The target is a bacterial Toll/interleukin-1 receptor domain-containing protein.

Target sequence: MTYAAFISHATEDKDDLVRPLADILQRLGHTIWYDEFQLRVGDSLRRSIDKGLASSQFGIVVLSPSFFAKQWPQYELDGLVAKEIAGGKVILPLWHKISKDEVLAYSPTLADKVALNTASYSIDELGAALSNVLKGT

Starting nanobody, numbered sequentially along the chain: DVQLVESGGGVVQPGGSLRLSCVASGYSIEDLFMGWYRQAPGKEREKVAHILFFWYTKYADSAKGRFTISRDESKNTVYLQMNSLRPEDTAAYYCRARPLIKDVPYWGQGTLVTVSS

Modelled complex:
């Protein structure tokens, strides 16, 4: 079975953002995979993303202070902006509790890539917007 | 409400280039799912390209490698750069926008592109 999306996230963002967002997307008819995508210090970000994309069309990656606190090597962060993924699969960076200037300090290439920012939308609005992206229209 | 005004259409020789512009008002293009569609005489309207955010782009197979969609937030404008134009690209080109959080599309009135010798 193929998921519409997986949500890669720091464990600290699970209860206040990722679980509620996944619940909304599931109510809108999307199959969402997130429990197995909690990121910890020492994880391989690339392996986590590749695992998710093997069974998902989209990967939502929550970029937050807790995400960057895992202290990813620069090459791992640069991998999030890779353009070509087989089957037209897409990484959607979701910015949470973080500014463009803060993202820029961690990764200039990643700072040029934002899908949505939690500061600008309620969680219901984020769900609606992401659902529209997942539908492809 | 979103208002969309296209421009940049015209007559061009095969192999030529044109840049279409679509100026949006009523919404910031940061909050819009925007795209270009075209309709040749006697055919159904078809998607050419779309852009979401400033980097999520997708193209019809007929446009890949020749057309580029982009946006300029400071001018609230979306562009379609069309290179290596062919006679079969002759069509009316329409800008379409849909707010990210709504399921209501808006259309421009179109701009005509004719590719002929």
């Amino acid at each position: 079975m193929t998921y519409a999306a997986f949500i890669s996230h720091a464990t600290e963002d699970k209860d206040d953002l990722v679980r509620p967002l996944a619940d909304i997307l599931q109510r809108l008819g999307h199959t969402i995979w997130y429990d197995e995508f909690q990121l910890r210090v020492g994880d391989s970000l690339r392996r986590s993303i590749d695992k998710g994309l093997a069974s998902s069309q989209f990967g939502i990656v929550v970029l937050s202070p807790s995400f960057f606190a895992k202290q990813w090597p620069q090459y791992e962060l640069d991998g999030l902006v890779a353009k070509e993924i087989a089957g037209g699969k897409v990484i959607l960076p979701l910015w949470h509790k973080i500014s463009k200037d803060e993202v820029l300090a961690y990764s200039p290439t990643l700072a040029d890539k934002v899908a949505l920012n939690t500061a600008s939308y309620s969680i219901d609005e984020l769900g609606a917007a992401l659902s529209n992206v997942l539908k492809g229209t | 409400d979103v208002q969309l005004v296209e421009s940049g259409g015209g007559v061009v020789q095969p192999g030529g280039s044109l840049r279409l512009s679509c100026v949006a008002s009523g919404y910031s293009i940061e909050d819009l799912f925007m795209g270009w569609y075209r309709q040749a005489p006697g055919k159904e309207r078809e998607k050419v390209a779309h852009i979401l955010f400033f980097w999520y782009t997708k193209y019809a197979d007929s446009a890949k490698g020749r057309f580029t969609i982009s946006r300029d937030e400071s001018k609230n404008t979306v562009y379609l750069q069309m290179n290596s134009l062919r006679p079969e690209d002759t069509a009316a080109y329409y800008c379409r926008a849909r707010p990210l959080i709504k399921d209501v599309p808006y259309w421009g009135q179109g701009t005509l592109v004719t590719v002929s010798s």

Every structure and outcome here is a computed prediction, and none comes from a measurement.

The first round pairs W55Q with R98S. The binder's W55, in CDR2, lies against target V90, L92, P93 and K113 through A115, and hydrogen-bonds to the V114 backbone. R98, in CDR3, hydrogen-bonds to target T137. The pair is predicted to impair binding severely, and the model cannot place the binder reliably. Losing a broad ring from a mostly nonpolar patch is a plausible cause, but either mutation could be responsible.

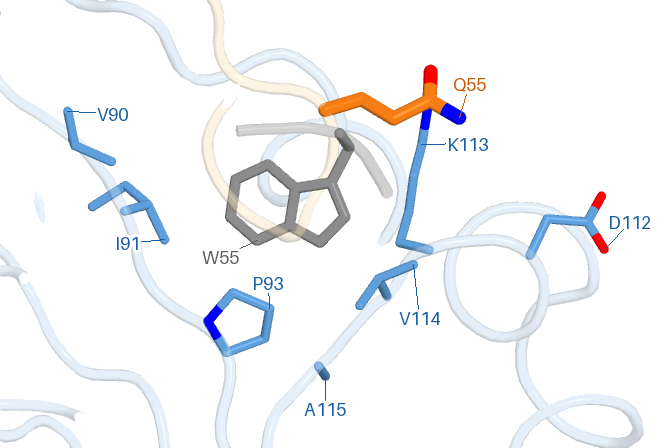
W55Q near target V90, P93 and V114, with the old side chain in gray, the new one in orange and target residues in blue. Throughout, dashed lines are the polar contacts of just the one model drawn; some don't hold up in repeat predictions, and the text doesn't count them.

The starting design remains the template, the best design so far, on which each round builds. Its CDR3 residue L100 touches target A129 and makes a backbone hydrogen bond to N132. If L100T is made, the binder is predicted to bind worse. No dependable complex emerges, perhaps because threonine is too short and polar to replace leucine against the target helix.

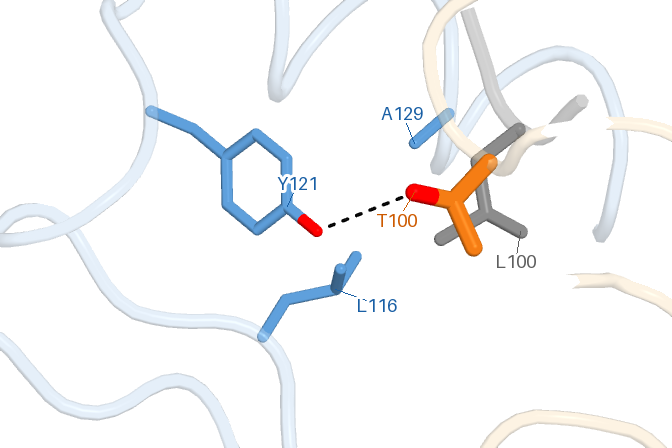
L100T beside target L116, Y121 and A129.

Next comes W55R alone, replacing the ring that covers the target's V90 to P93 strand and neighboring loop. If it were made, predicted binding would be badly compromised. The binder's position becomes uncertain. Arginine is long, but its flexible, charged side chain seems a poor substitute for a flat aromatic surface.

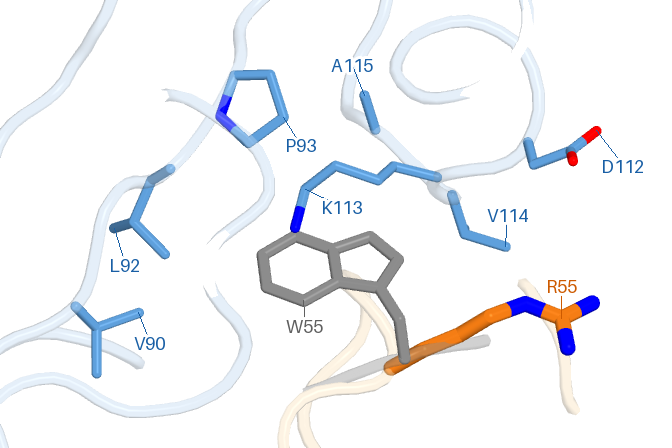
W55R among target V90, L92, P93 and V114.

F53Y and F54L alter adjacent CDR2 rings: F53 rests on target A115 and L116, and F54 on D112 and V114. Together they are expected to weaken binding greatly. With no trustworthy structure to inspect, we cannot tell whether the added hydroxyl or the lost ring matters more.

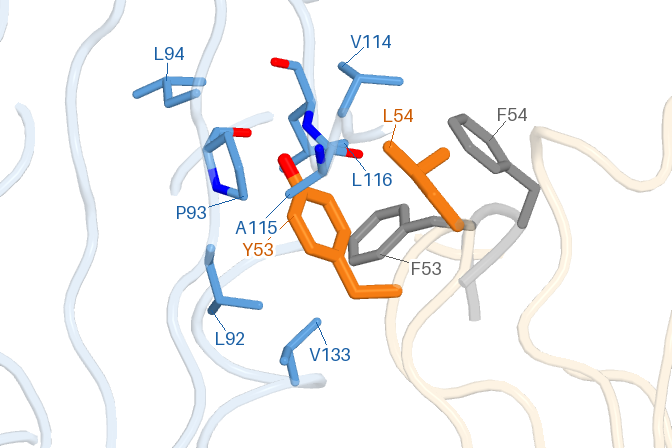
F53Y and F54L, laid onto the earlier design's pose, near target L92, V114, A115 and L116.

I29L in CDR1 and P105A in CDR3 change residues with no consistent target contact. With both made, the binder is expected to bind better. Neither new residue engages the target, and F54 loses its contact with target D112, so the contacts don't explain the gain. This variant becomes the template.

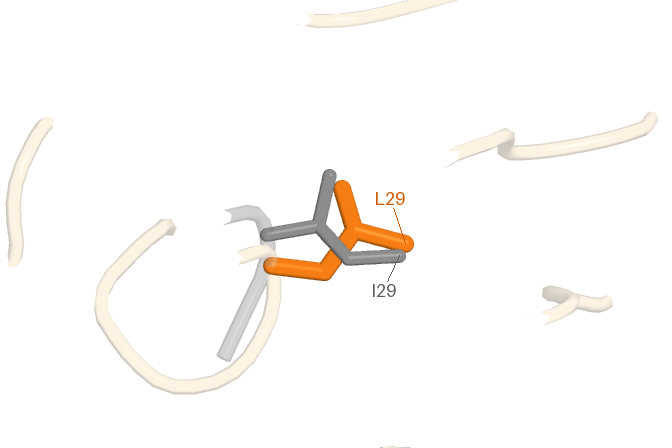
I29L, with no target residue close enough to be drawn.

The next round combines F53L with Y56F. F53 sits against target A115 and L116, while Y56, also in CDR2, touches target V90. If these were made, computed binding would suffer badly. The model finds no convincing arrangement. One mutation removes a ring and the other only a hydroxyl, but this round cannot separate their effects.

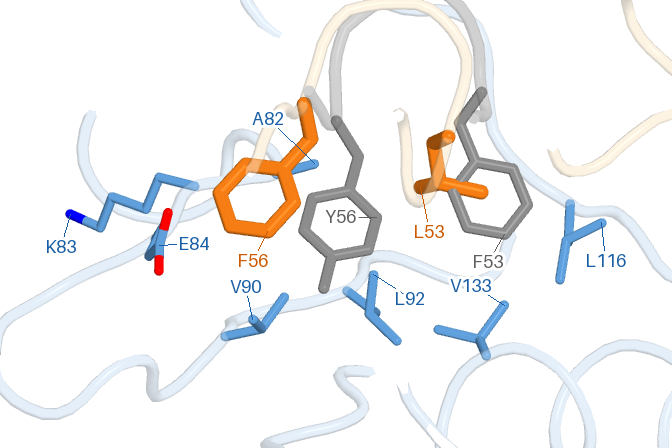
F53L and Y56F near target V90, L92, L116 and V133.

F33N replaces a CDR1 ring that touches target T137, and F53W enlarges the ring beside target A115 and L116. The pair is predicted to impair binding. The binder's N33 only grazes target N132 and T137, while W53 reaches L92, L116, L130 and V133. Meanwhile W55 loses its packing with target V114 and A115, and L100 its hydrogen bond to N132. The larger ring may displace its neighbors, though the loss of nonpolar surface at position 33 could also be to blame.

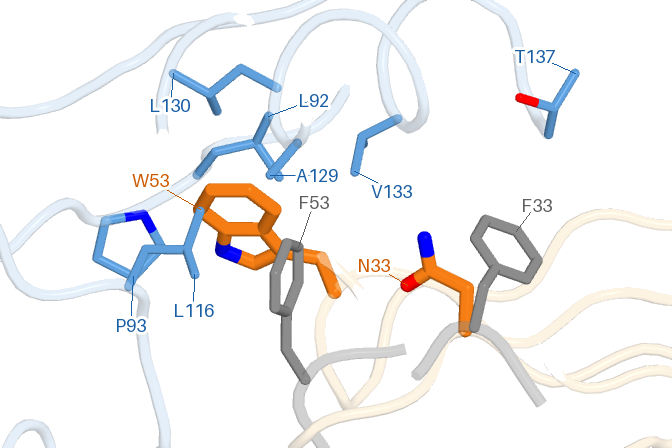
F53W and F33N with target L92, L116, L130, V133 and T137.

R96K and L100R both fall in CDR3, where R96 brushes target T137 and the L100 backbone bonds to target N132. If both are made, the binder is expected to bind more weakly. K96 remains peripheral, and R100 keeps the backbone bond while adding a hydrogen bond to the target's A115 backbone. However, the binder's D31 loses its hydrogen bond to target Y121, and W55 its packing against V114. The new bond may not repay those losses.

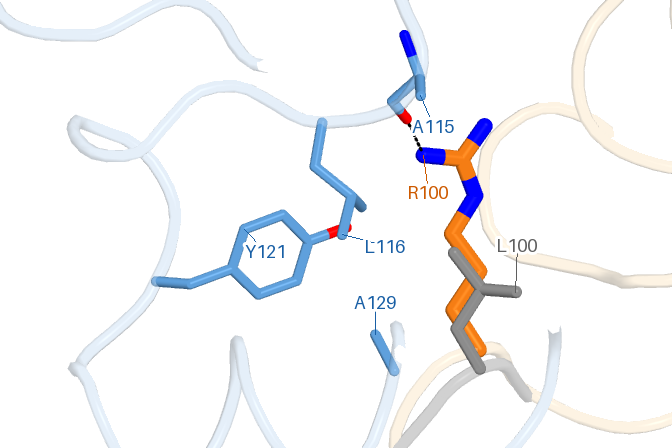
L100R near target A115, L116, Y121 and A129.

F53L now appears alone, changing the ring that meets target A115 and L116. If it were made, modelled binding would be severely compromised. Again the binder cannot be placed with confidence, so this mutation is enough to account for the result with Y56F. Leucine is hydrophobic too, which suggests that the site needs phenylalanine's size and flat shape.

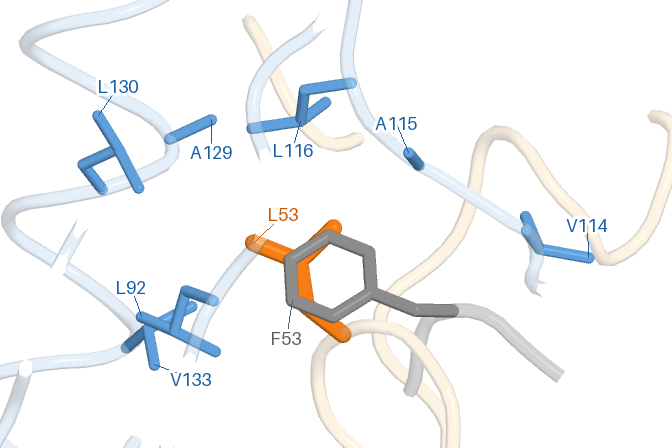
F53L among target L92, A115, L116 and V133.

R98Q removes a positive charge from a residue that, in the current template, rests against target T137. It is predicted to improve binding. Q98 makes only glancing contact with target N132 and T137, but the backbone of binder K102 gains a hydrogen bond to N132. A shorter, neutral side chain may let CDR3 settle against the helix. R98Q joins the template.

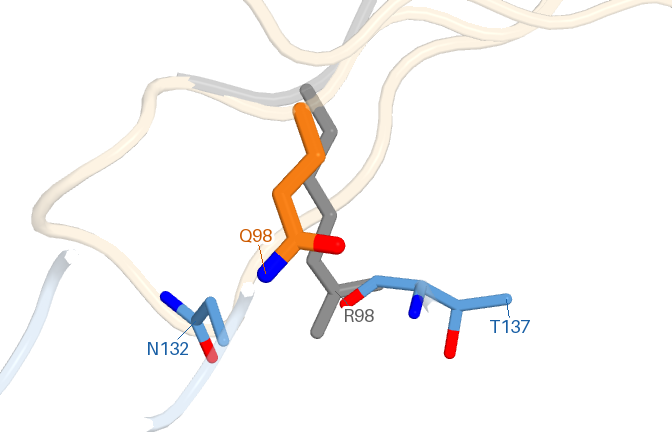
R98Q beside target N132 and T137.

L52I moves the branch point of a CDR2 side chain that touches target V133. If it is made, the binder is predicted to bind about equally well. I52 only skims V133, and binder F53 picks up that contact, while Y56 gains target T137 and F33 loses it. These shifts seem to cancel, and the template keeps leucine.

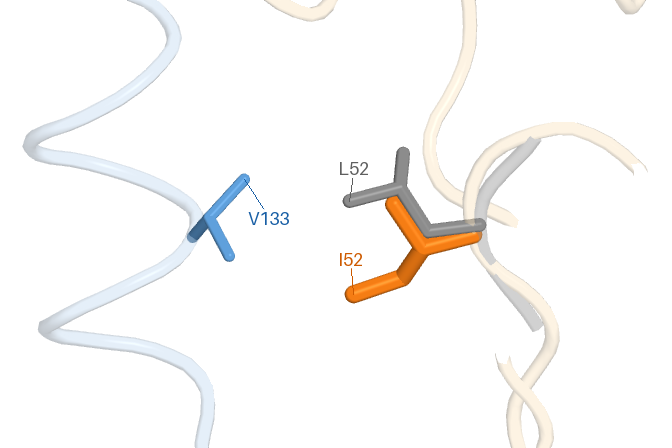
L52I next to target V133.

L100F and I101V change neighbors in CDR3. L100 bonds through its backbone to target N132, and I101 lies against target Y121 and E125. If both were made, predicted binding would be weakened. Yet F100 keeps the bond and reaches target L116, V101 keeps both partners, and F53 adds target L92 and V133. The contacts offer no clear explanation, and the template stands.

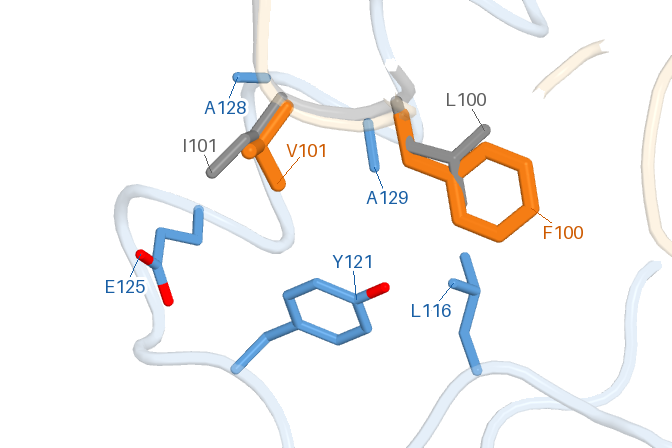
L100F and I101V near target L116, Y121, E125 and A129.

F33S and W55D each exchange a ring for a small polar group. F33 touches target G136 and T137, while W55 meets V90, P93 and K113 and bonds to the V114 backbone. The pair is expected to impair binding drastically, and no reliable model of the complex emerges. Burying aspartate in a mostly nonpolar patch should be costly, though serine may contribute too.

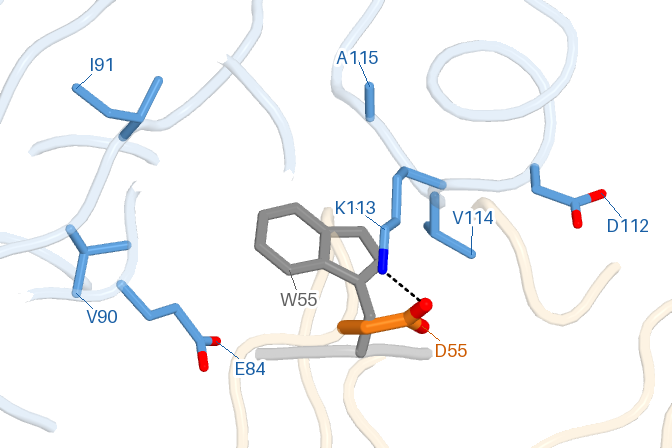
W55D near target V90, D112, K113 and V114.

The next round brings together F33M, L52I and Y56F. On the target, F33 contacts G136 and T137, L52 contacts V133, and Y56 contacts V90. If all three are made, the binder is expected to bind much better. M33 spreads across target N132, V133 and T137, and F56 touches F58 as well as V90. I52 makes only light contact, and F53 gains V133.

Flexible methionine may follow the end of the helix more closely, and a ring without a hydroxyl may suit the nonpolar strands. L52I made little difference alone, which points toward the other mutations or the combination, but neither is isolated. All three enter the template.

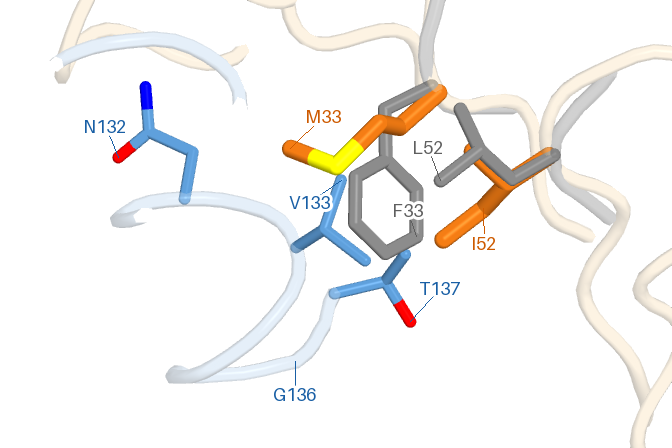
F33M and L52I with target N132, V133, G136 and T137.

F56A strips away the ring touching target F58 and V90, and Q98E puts a negative charge on a residue that grazes target N132. If these were made, predicted binding would be heavily compromised. The model no longer settles on a placement. Alanine likely leaves the nonpolar patch uncovered, but the charge's share in the loss is unknown.

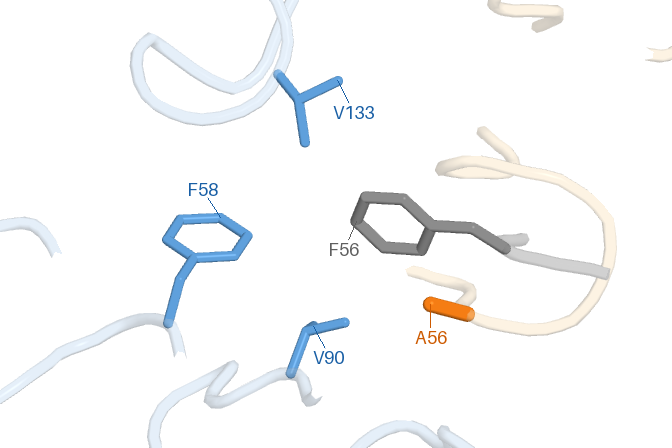
F56A near target F58, V90 and V133.

F56R changes the same ring over target F58 and V90, alongside I101V at the contact with target Y121 and E125. The pair is predicted to impair binding sharply. R56 leaves F58 to form a salt bridge with target E84 and a hydrogen bond to the G88 backbone, while V101 keeps its partners. W55 loses target V90, A115 and its bond to V114. The new polar contacts may pull CDR2 out of position, though I101V cannot be cleared.

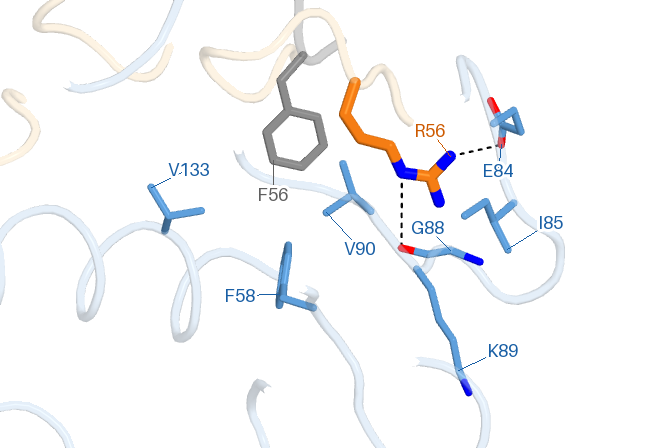
F56R among target F58, E84, G88 and V90.

F53Y and W55Y put tyrosine at two CDR2 positions. F53 touches target A115, L116 and V133, and W55 spans the patch from V90 to A115. If both are made, the binder is predicted to bind much more weakly. Y53 hydrogen-bonds to the target backbone at P93 and L116, but Y55 retains only K113, and binder F56 loses target F58. Although F54 gains contacts along the target loop, tyrosine apparently cannot cover the ground that tryptophan did, or else Y53 shifts it away.

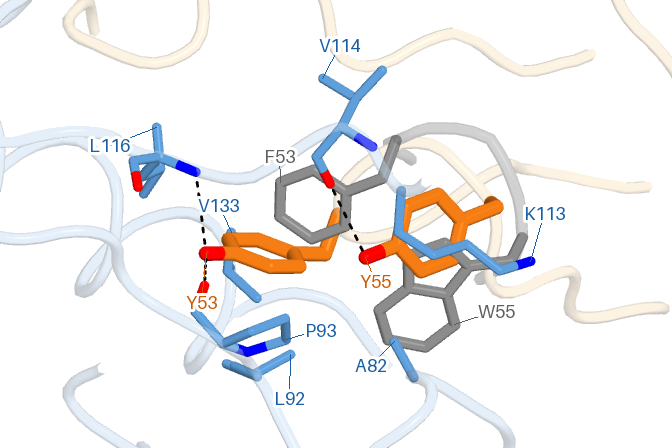
F53Y and W55Y, with the old binder laid onto the new pose, near target L92, P93, K113 and L116.

E30D shortens a CDR1 side chain that has no regular target partner. If it were made, computed binding would be about the same. D30 just reaches target Y121, while F54 gains target D112 and F53 loses V133. Keeping the same charge at the edge of the interface seems to change little, and the template retains E30.

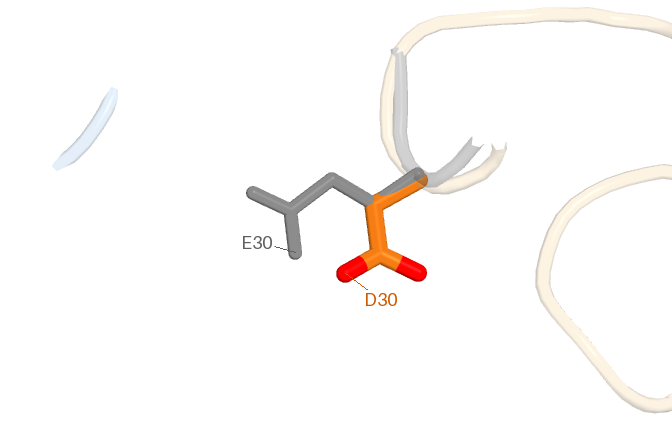
E30D, with no target residue near enough to be shown.

The best design overall carries I29L, F33M, L52I, Y56F, R98Q and P105A. It is predicted to bind far better than the starting nanobody, with a confidently modelled interface.

Its sequence is: DVQLVESGGGVVQPGGSLRLSCVASGYSLEDLMMGWYRQAPGKEREKVAHIIFFWFTKYADSAKGRFTISRDESKNTVYLQMNSLRPEDTAAYYCRAQPLIKDVAYWGQGTLVTVSS

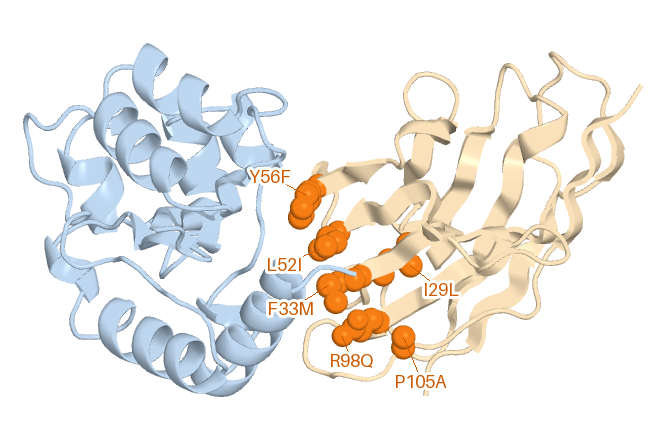
The whole final complex, with the target in pale blue, the binder in pale orange and side chains that differ from the start as orange spheres.

The predictions favor a binder that covers this target's nonpolar surface with well-fitted CDR2 rings. That means tryptophan at binder position 55, over target V90, L92, P93 and K113 through A115, with a hydrogen bond to the V114 backbone. It also means phenylalanine at 53, against target A115, L116 and V133, and phenylalanine at 56, against F58 and V90.

Along the target's helix and tail, the favored design uses methionine at 33, neutral glutamine at 98, leucine at 100 against target A129, and isoleucine at 101 against Y121 and E125. Position 52 accepts leucine or isoleucine. Polar contacts complete the modelled interface: the binder backbone at L100 and K102 bonds to target N132, D31 bonds to Y121, framework Y37 bonds to the T137 backbone, and D103 forms a salt bridge with K135.

The predictions argue against shrinking the CDR2 rings, replacing them with charged residues, or swapping L100 for threonine. They also discourage chasing a new hydrogen bond or salt bridge at the expense of W55's fit, since every variant that made that trade fared worse.